A phenylalanine sits between a proline and the three glycines that end the target chain, offering a binder an aromatic ring at one edge of the site. The target is a MoaD/ThiS family protein from candidate division MSBL1, and the sequence used here may be one domain of it.

Target sequence: MEKIEFKLSQPLKMKYGREKVNVQIPDGGKLRRGLEELGREIGETFVVKGKIDGPWKNHINLVVNGEPVHRSEINNYVLKDGDTVHILIPFGGG

The starting design, a 70-residue minibinder: PSPKQIKLMALLDELEALIKKKGKFDDVKEDARLIVNFGTKMAEANDDDSETYDGLIANAQSMIQIVKNA

Backbone model:
């Protein structure tokens, strides 16, 4: 199992009351799996049918260890134990 | 450069200036730096993915609004 730390941007932090969320995924797990586990942990939808979806789908940006990752790559990007994933979404209302 | 890239770069310049001027918002500074790095790398790669630019633009605008309204 790999330990992944998600860091939530200010709008998500305000909505869910959590700045960071640790999840575990199988060894060799992809960013998509990490997003699914995050969604399960905080009660939100980020992925549907292998694609970014849910209330944030149009504006979400993903950064892994400081490196940008296209949303189209969530099924291809392999996460490693100890990776930090920033989820960046715009604050509601604008 | 594409119109969305031009818009993003202008927003990132404004965001950096606001953060430097205000001297607070440490948690916004981290996110802002990530968005700036993201936008810079897209420009360097000549990446014109419209959905990614839409997200970066919206994130930059949101952060600007937070800093201005604090």
């Amino acid at each position: 199992m790999e330990k992944i730390e998600f860091k939530l941007s200010q709008p998500l932090k305000m909505k869910y009351g959590r700045e960071k969320v640790n999840v575990q995924i199988p060894d060799g797990g992809k960013l998509r799996r990490g997003l699914e586990e995050l969604g399960r942990e905080i009660g939100e939808t980020f992925v549907v049918k292998g694609k970014i979806d849910g209330p944030w789908k149009n504006h979400i940006n993903l950064v892994v260890n400081g490196e940008p990752v296209h949303r189209s790559e969530i099924n291809n990007y392999v996460l490693k134990d100890g990776d930090t994933v920033h989820i960046l979404i715009p604050f509601g209302g604008g | 450069p594409s119109p969305k890239q031009i818009k993003l770069m202008a927003l990132l310049d404004e965001l950096e200036a606001l953060i430097k001027k205000k001297g607070k918002f440490d948690d916004v500074k981290e996110d802002a730096r990530l968005i700036v790095n993201f936008g810079t790398k897209m420009a360097e790669a000549n990446d014109d993915d419209s959905e990614t630019y839409d997200g970066l633009i919206a994130n930059a605008q949101s952060m600007i609004q937070i800093v201005k309204n604090a």

Every structure described here, and every gain or loss in binding, comes from computation and not from experiment.

That phenylalanine is the target's F91. With I89 and P90 it forms a tail that lies against the binder's third helix, which also reaches the target's H59 and N61. The binder's second helix crosses the strand residues V63, H86 and L88 and the loop from G66 to P68, while the link between these two helices meets the target's H70. Each design below makes one swap in the working design, the best one so far, and is judged against it.

The first design carries Q65E, in the binder's third helix, where the glutamine has no lasting contact with the target. The modelled interaction stays about as strong as before. The glutamate finds no partner either, and although the binder's D49 loses touch with the target's H70, the added charge seems to matter little. The starting sequence remains the working design.

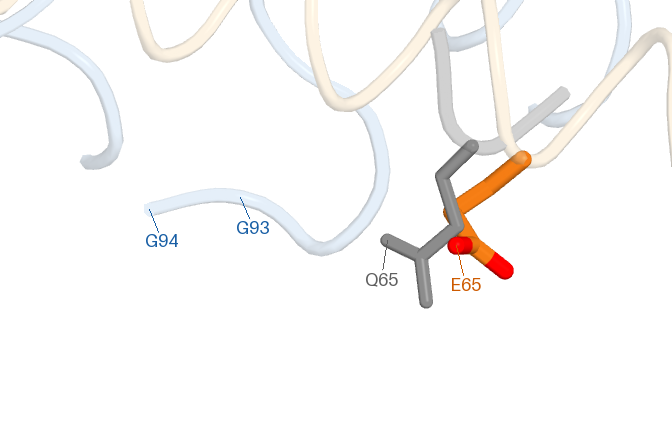
Q65E near the target's G93 and G94, with the old side chain in gray, the new one in orange and target residues in blue. Each close-up shows one of several predicted models, with close polar atoms joined by dashes; only those that persist from model to model count as bonds in the text.

M42Q changes a methionine in the binder's second helix that only grazes the target's H70. The modelled interaction becomes much weaker, and the complex can no longer be placed with confidence. So slight a contact hardly explains the loss. Perhaps the flexible, nonpolar methionine helps the binder's own helices fit together in a way that a polar amide cannot. M42 stays.

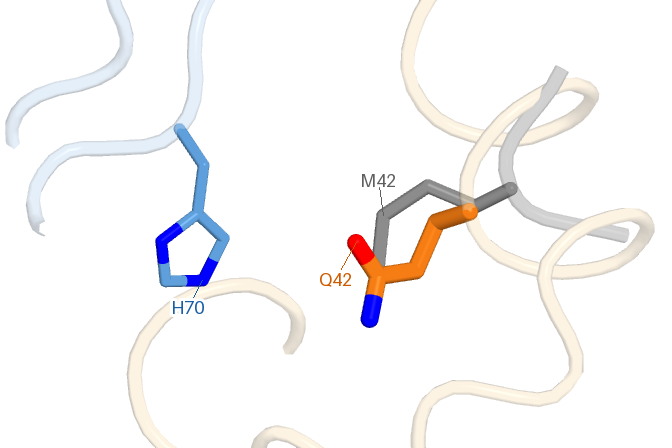
M42Q beside the target's H70.

In the same helix, L34A shortens a leucine that rests against the target's H86 and L88. This gives a far weaker modelled interaction, with no reliable binding arrangement. The likely reason is that leucine is well sized to cover this patch of strand, whereas alanine's methyl group would leave a gap. The leucine is kept.

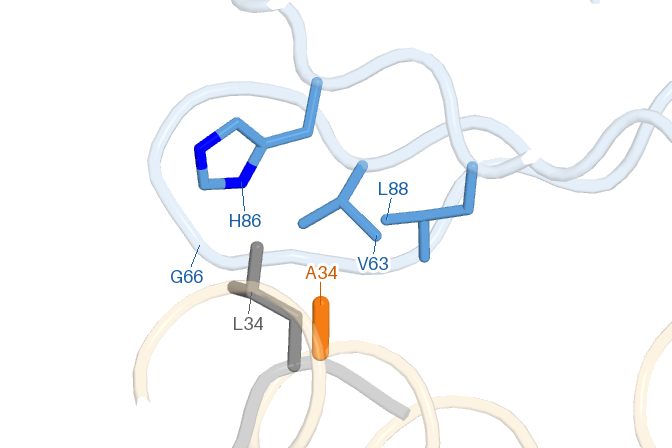
L34A with the target's V63, G66, H86 and L88.

Next comes L56M in the binder's third helix. The leucine leans on the target's N61 and hydrogen-bonds to it through its own backbone. With methionine, the modelled interaction weakens sharply and the binder's position becomes uncertain. Methionine has the same backbone groups, so the cause presumably lies in the side chain: branched leucine may hold this part of the helix in place better than a longer, floppier chain. The swap is dropped.

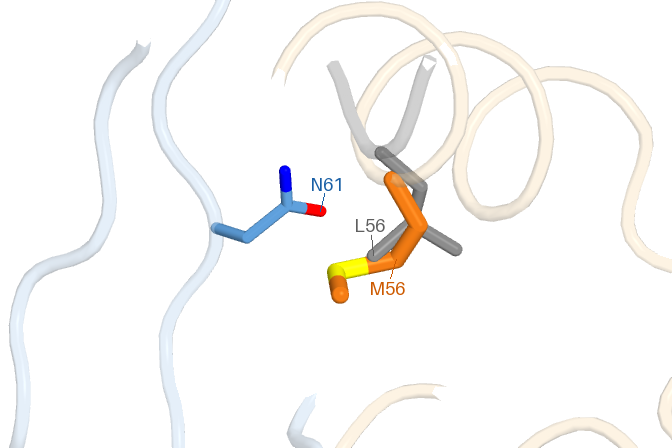
L56M next to the target's N61.

N59D alters a binder asparagine that nestles against the target's L88, I89 and P90 and hydrogen-bonds to the backbone of the first two. The modelled interaction gets weaker, and no dependable pose emerges. Aspartate has nearly the same shape, but it cannot donate hydrogen bonds as an amide does, and it would put a negative charge near backbone carbonyls. That probably accounts for the loss, and N59 remains.

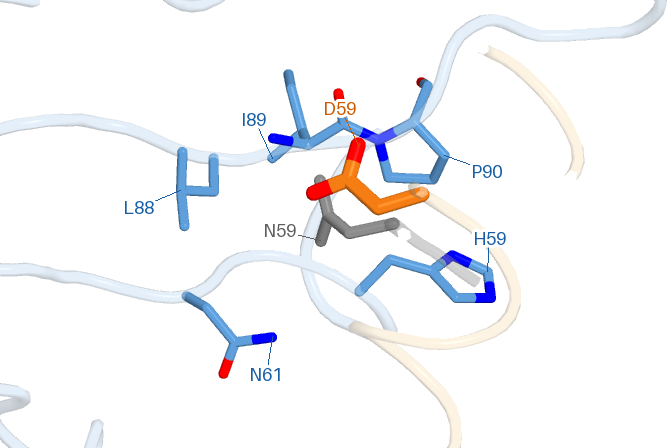
N59D among the target's H59, N61, L88, I89 and P90.

F38A removes an aromatic ring from the binder's second helix, where it touches the target's N61, V63 and P68. Here the modelled interaction gets much stronger. The alanine reaches only P68, but contacts appear elsewhere: the binder's M42 meets P68, its D47 settles against H70, and its E51 reaches R71. A reasonable inference is that the ring was propping the two surfaces apart, and that a small side chain lets its neighbours close in. A residue can be in contact with the target and still be in the way. This becomes the working design.

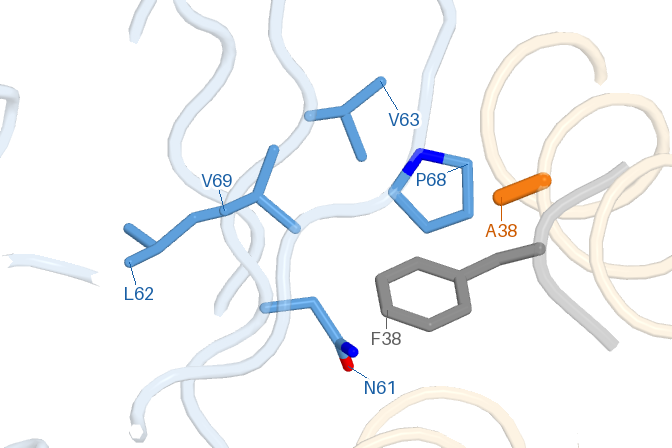
F38A facing the target's N61, V63 and P68.

On that new background, D49R reverses a charge in the binder's connecting loop, at an aspartate lying against the target's H70. A large drop in the strength of the modelled interaction follows, and the predicted placement is no longer trustworthy. A short acidic side chain plausibly suits the histidine, and a long cation may be unwelcome with the target's R71 next along the chain. The aspartate could also help shape the loop. It stays.

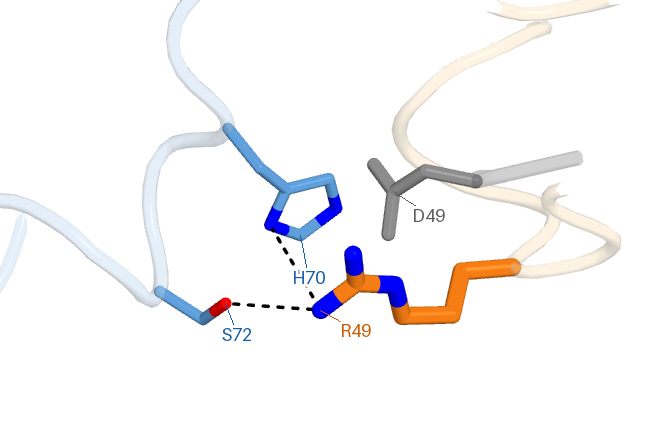
D49R near the target's H70 and S72.

A70L enlarges the binder's C-terminal residue, an alanine that makes no persistent contact with the target. The modelled interaction comes out much weaker, without a convincing pose. The contacts offer no explanation for this, and the working design keeps its alanine.

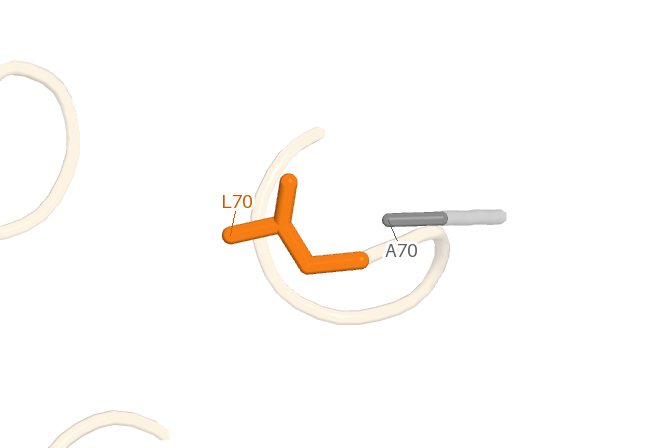
A70L laid onto the working design's pose, with no target residue close enough to be drawn.

D27K reverses a charge early in the binder's second helix. The aspartate formed a salt bridge with the target's K13 in the starting design, but in the working design it simply rests against Q10. The swap makes the modelled interaction stronger. Lysine stretches along the target's S9, Q10 and E19, hydrogen-bonds to the backbone of L8 and forms a salt bridge with E19. Its length and positive charge probably both help, bringing an amine within reach of partners that aspartate could not use. K27 joins A38 in the working design.

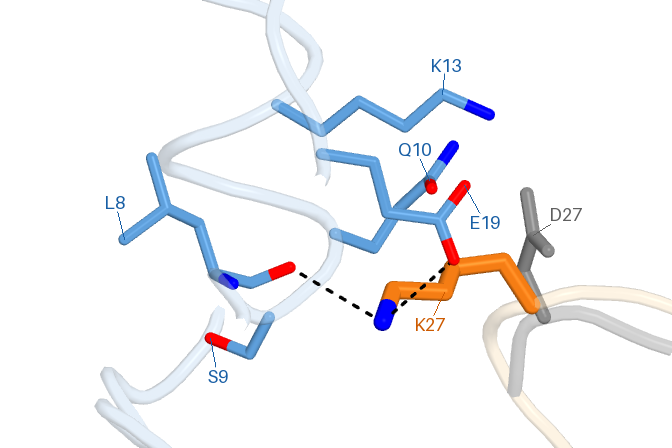
D27K with the target's L8, S9, Q10, K13 and E19.

At the other end of that helix, A43I replaces an alanine that has no regular contact with the target. The modelled interaction strengthens. Isoleucine does not engage the target either, but the binder's nearby K41 gains a hydrogen bond to the backbone of the target's G66. Any benefit is therefore likely to be indirect, perhaps through firmer packing within the binder that adjusts how the helix sits. I43 is carried forward with K27 and A38.

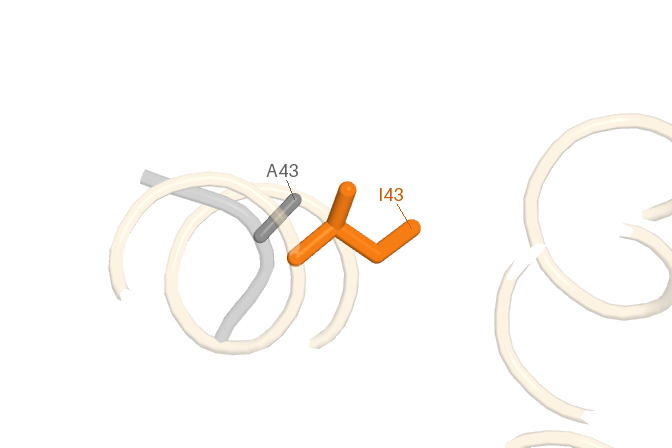
A43I, with no target residue close enough to be drawn.

L34Y returns to the binder leucine that covers the target's H86 and L88. The result is a weaker modelled interaction. Tyrosine keeps those partners and adds the target's V63, and the binder's E30 gains a salt bridge with the target's K7. However, the binder's K27 loses its hydrogen bond to L8 and its close fit with S9 and E19. The larger ring may nudge the helix out of its preferred position. Taken with the alanine result, this suggests that the spot calls for a medium-sized nonpolar side chain, and L34 is retained.

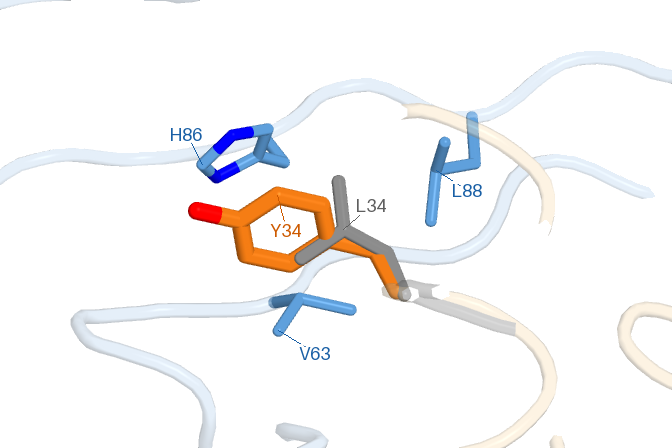
L34Y against the target's V63, H86 and L88.

D31A trims a second-helix aspartate that, in the working design, sits against the target's S9 and L88 and hydrogen-bonds to the backbone of Q10. The modelled interaction is far weaker for it. Alanine keeps no steady hold on the target, and the binder's K27 also comes away from L8, S9 and Q10. The carboxylate, well suited to accepting a hydrogen bond from a backbone NH, probably anchors this end of the helix. The working design is unchanged.

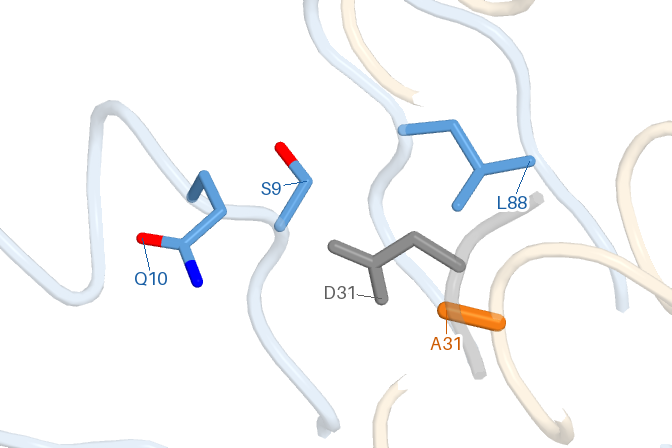
D31A beside the target's S9, Q10 and L88.

In the binder's third helix, S62D changes a serine tucked against the target's P90 and F91 and hydrogen-bonded to the backbone of F91. The modelled interaction loses a great deal of strength. Aspartate makes the same local contacts, so these alone do not explain the result, although K27 again parts from the target's L8, S9 and Q10. One possibility is that a charge is costly to shield from water beside proline and phenylalanine, where a small neutral hydroxyl fits easily. S62 stays.

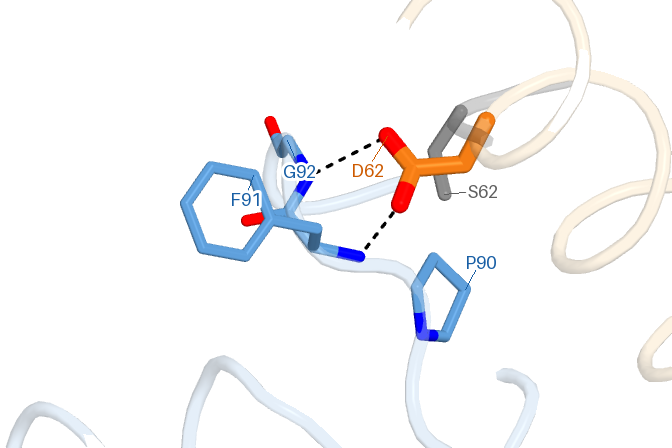
S62D with the target's P90, F91 and G92.

M42Y revisits the binder's methionine, which now lies against the target's P68. The modelled interaction gets much weaker. Tyrosine keeps P68, adds H70 and hydrogen-bonds to that histidine's backbone. Elsewhere the binder's E30 bonds to H86 and its L34 reaches V63, while K27 loses the same hold on L8, S9 and Q10. The additional contacts may reflect a shifted binder that fits less well overall. Since both glutamine and tyrosine fare poorly, methionine's combination of flexibility and nonpolar character seems to matter, and it is kept.

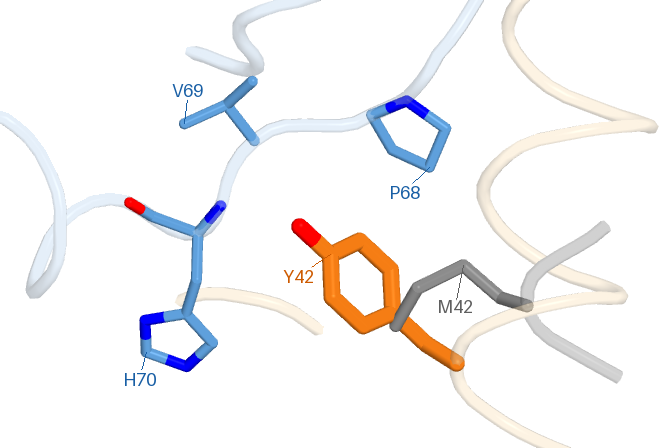
M42Y near the target's P68, V69 and H70.

A58Q lengthens an alanine in the binder's third helix that touches the target's H59 and P90. Glutamine leaves the modelled interaction weaker. It meets the same residues without gaining a hydrogen bond, so its extra bulk and polarity may be a cost with no return. K27 once more slips from the target's L8, S9 and Q10. That loss accompanies such different swaps that it may mark a delicate contact more than a specific cause. The alanine remains.

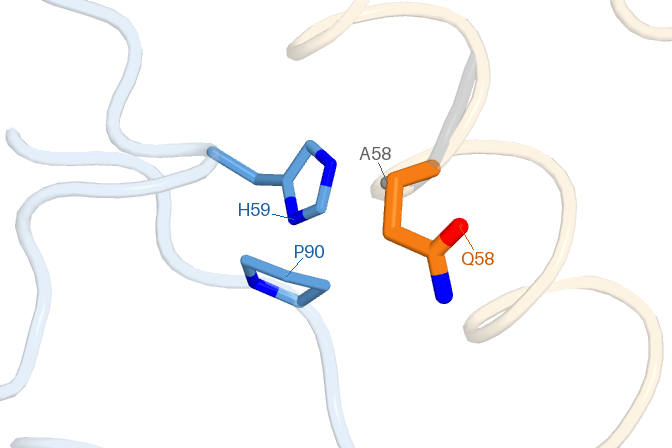
A58Q next to the target's H59 and P90.

N59L puts a nonpolar side chain in place of the binder's asparagine. In the working design, that residue hydrogen-bonds to the target's N61 and to the backbone of H59, L88 and I89, while fitting against L88, I89 and P90. The modelled interaction weakens greatly, and the binder has no well-defined place on the target. Leucine is similar in size but would leave those polar groups without a side-chain partner. Together with the aspartate result, this points to a need for a neutral amide that can both donate and accept hydrogen bonds. The swap is not kept.

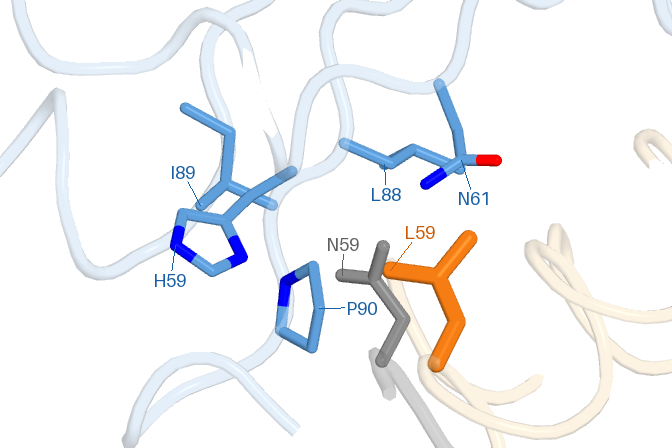
N59L among the target's H59, N61, L88, I89 and P90.

The best design overall therefore carries D27K, F38A and A43I. Its modelled interaction is much stronger than that of the starting design, and its interface is predicted with confidence.

Final sequence: PSPKQIKLMALLDELEALIKKKGKFDKVKEDARLIVNAGTKMIEANDDDSETYDGLIANAQSMIQIVKNA

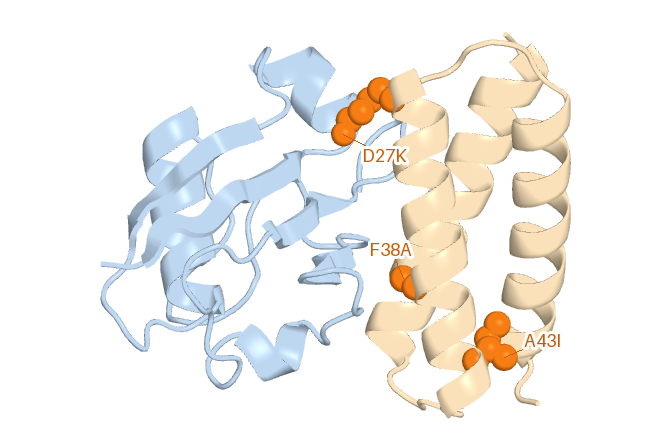
The whole final complex, with the target in pale blue, the binder in pale orange and the side chains that differ from the start as orange spheres.

Against this target, the predictions favor a close fit with well-placed polar groups. Along the binder's second helix, that means a long cation at 27 for the target's E19 and L8 backbone, aspartate at 31 for the Q10 backbone, and leucine at 34 over H86 and L88. Facing the target's P68, they favor a small residue at 38 and methionine at 42, with isoleucine at 43 apparently helping indirectly. In the connecting loop, aspartate at 49 suits the target's H70. Along the third helix, they favor leucine at 56 beside the target's N61, alanine at 58, asparagine at 59 to bond with the backbone around L88 and I89, and a small neutral serine at 62 against P90 and F91. The binder's K41, D47 and E51 add polar links to the target's E67, H70 and R71, and its M63 and I66 cover F91, though none of these was varied.

The predictions disfavor aromatic bulk at binder positions 34, 38 and 42, trimming 31 or 34 to alanine, a negative charge at 59 or 62, and arginine at 49. They also argue against glutamine at 42 or 58, methionine at 56, and leucine at 59 or 70. Throughout, side chains that let the whole binder settle against the target are predicted to do better than those that merely touch more of it.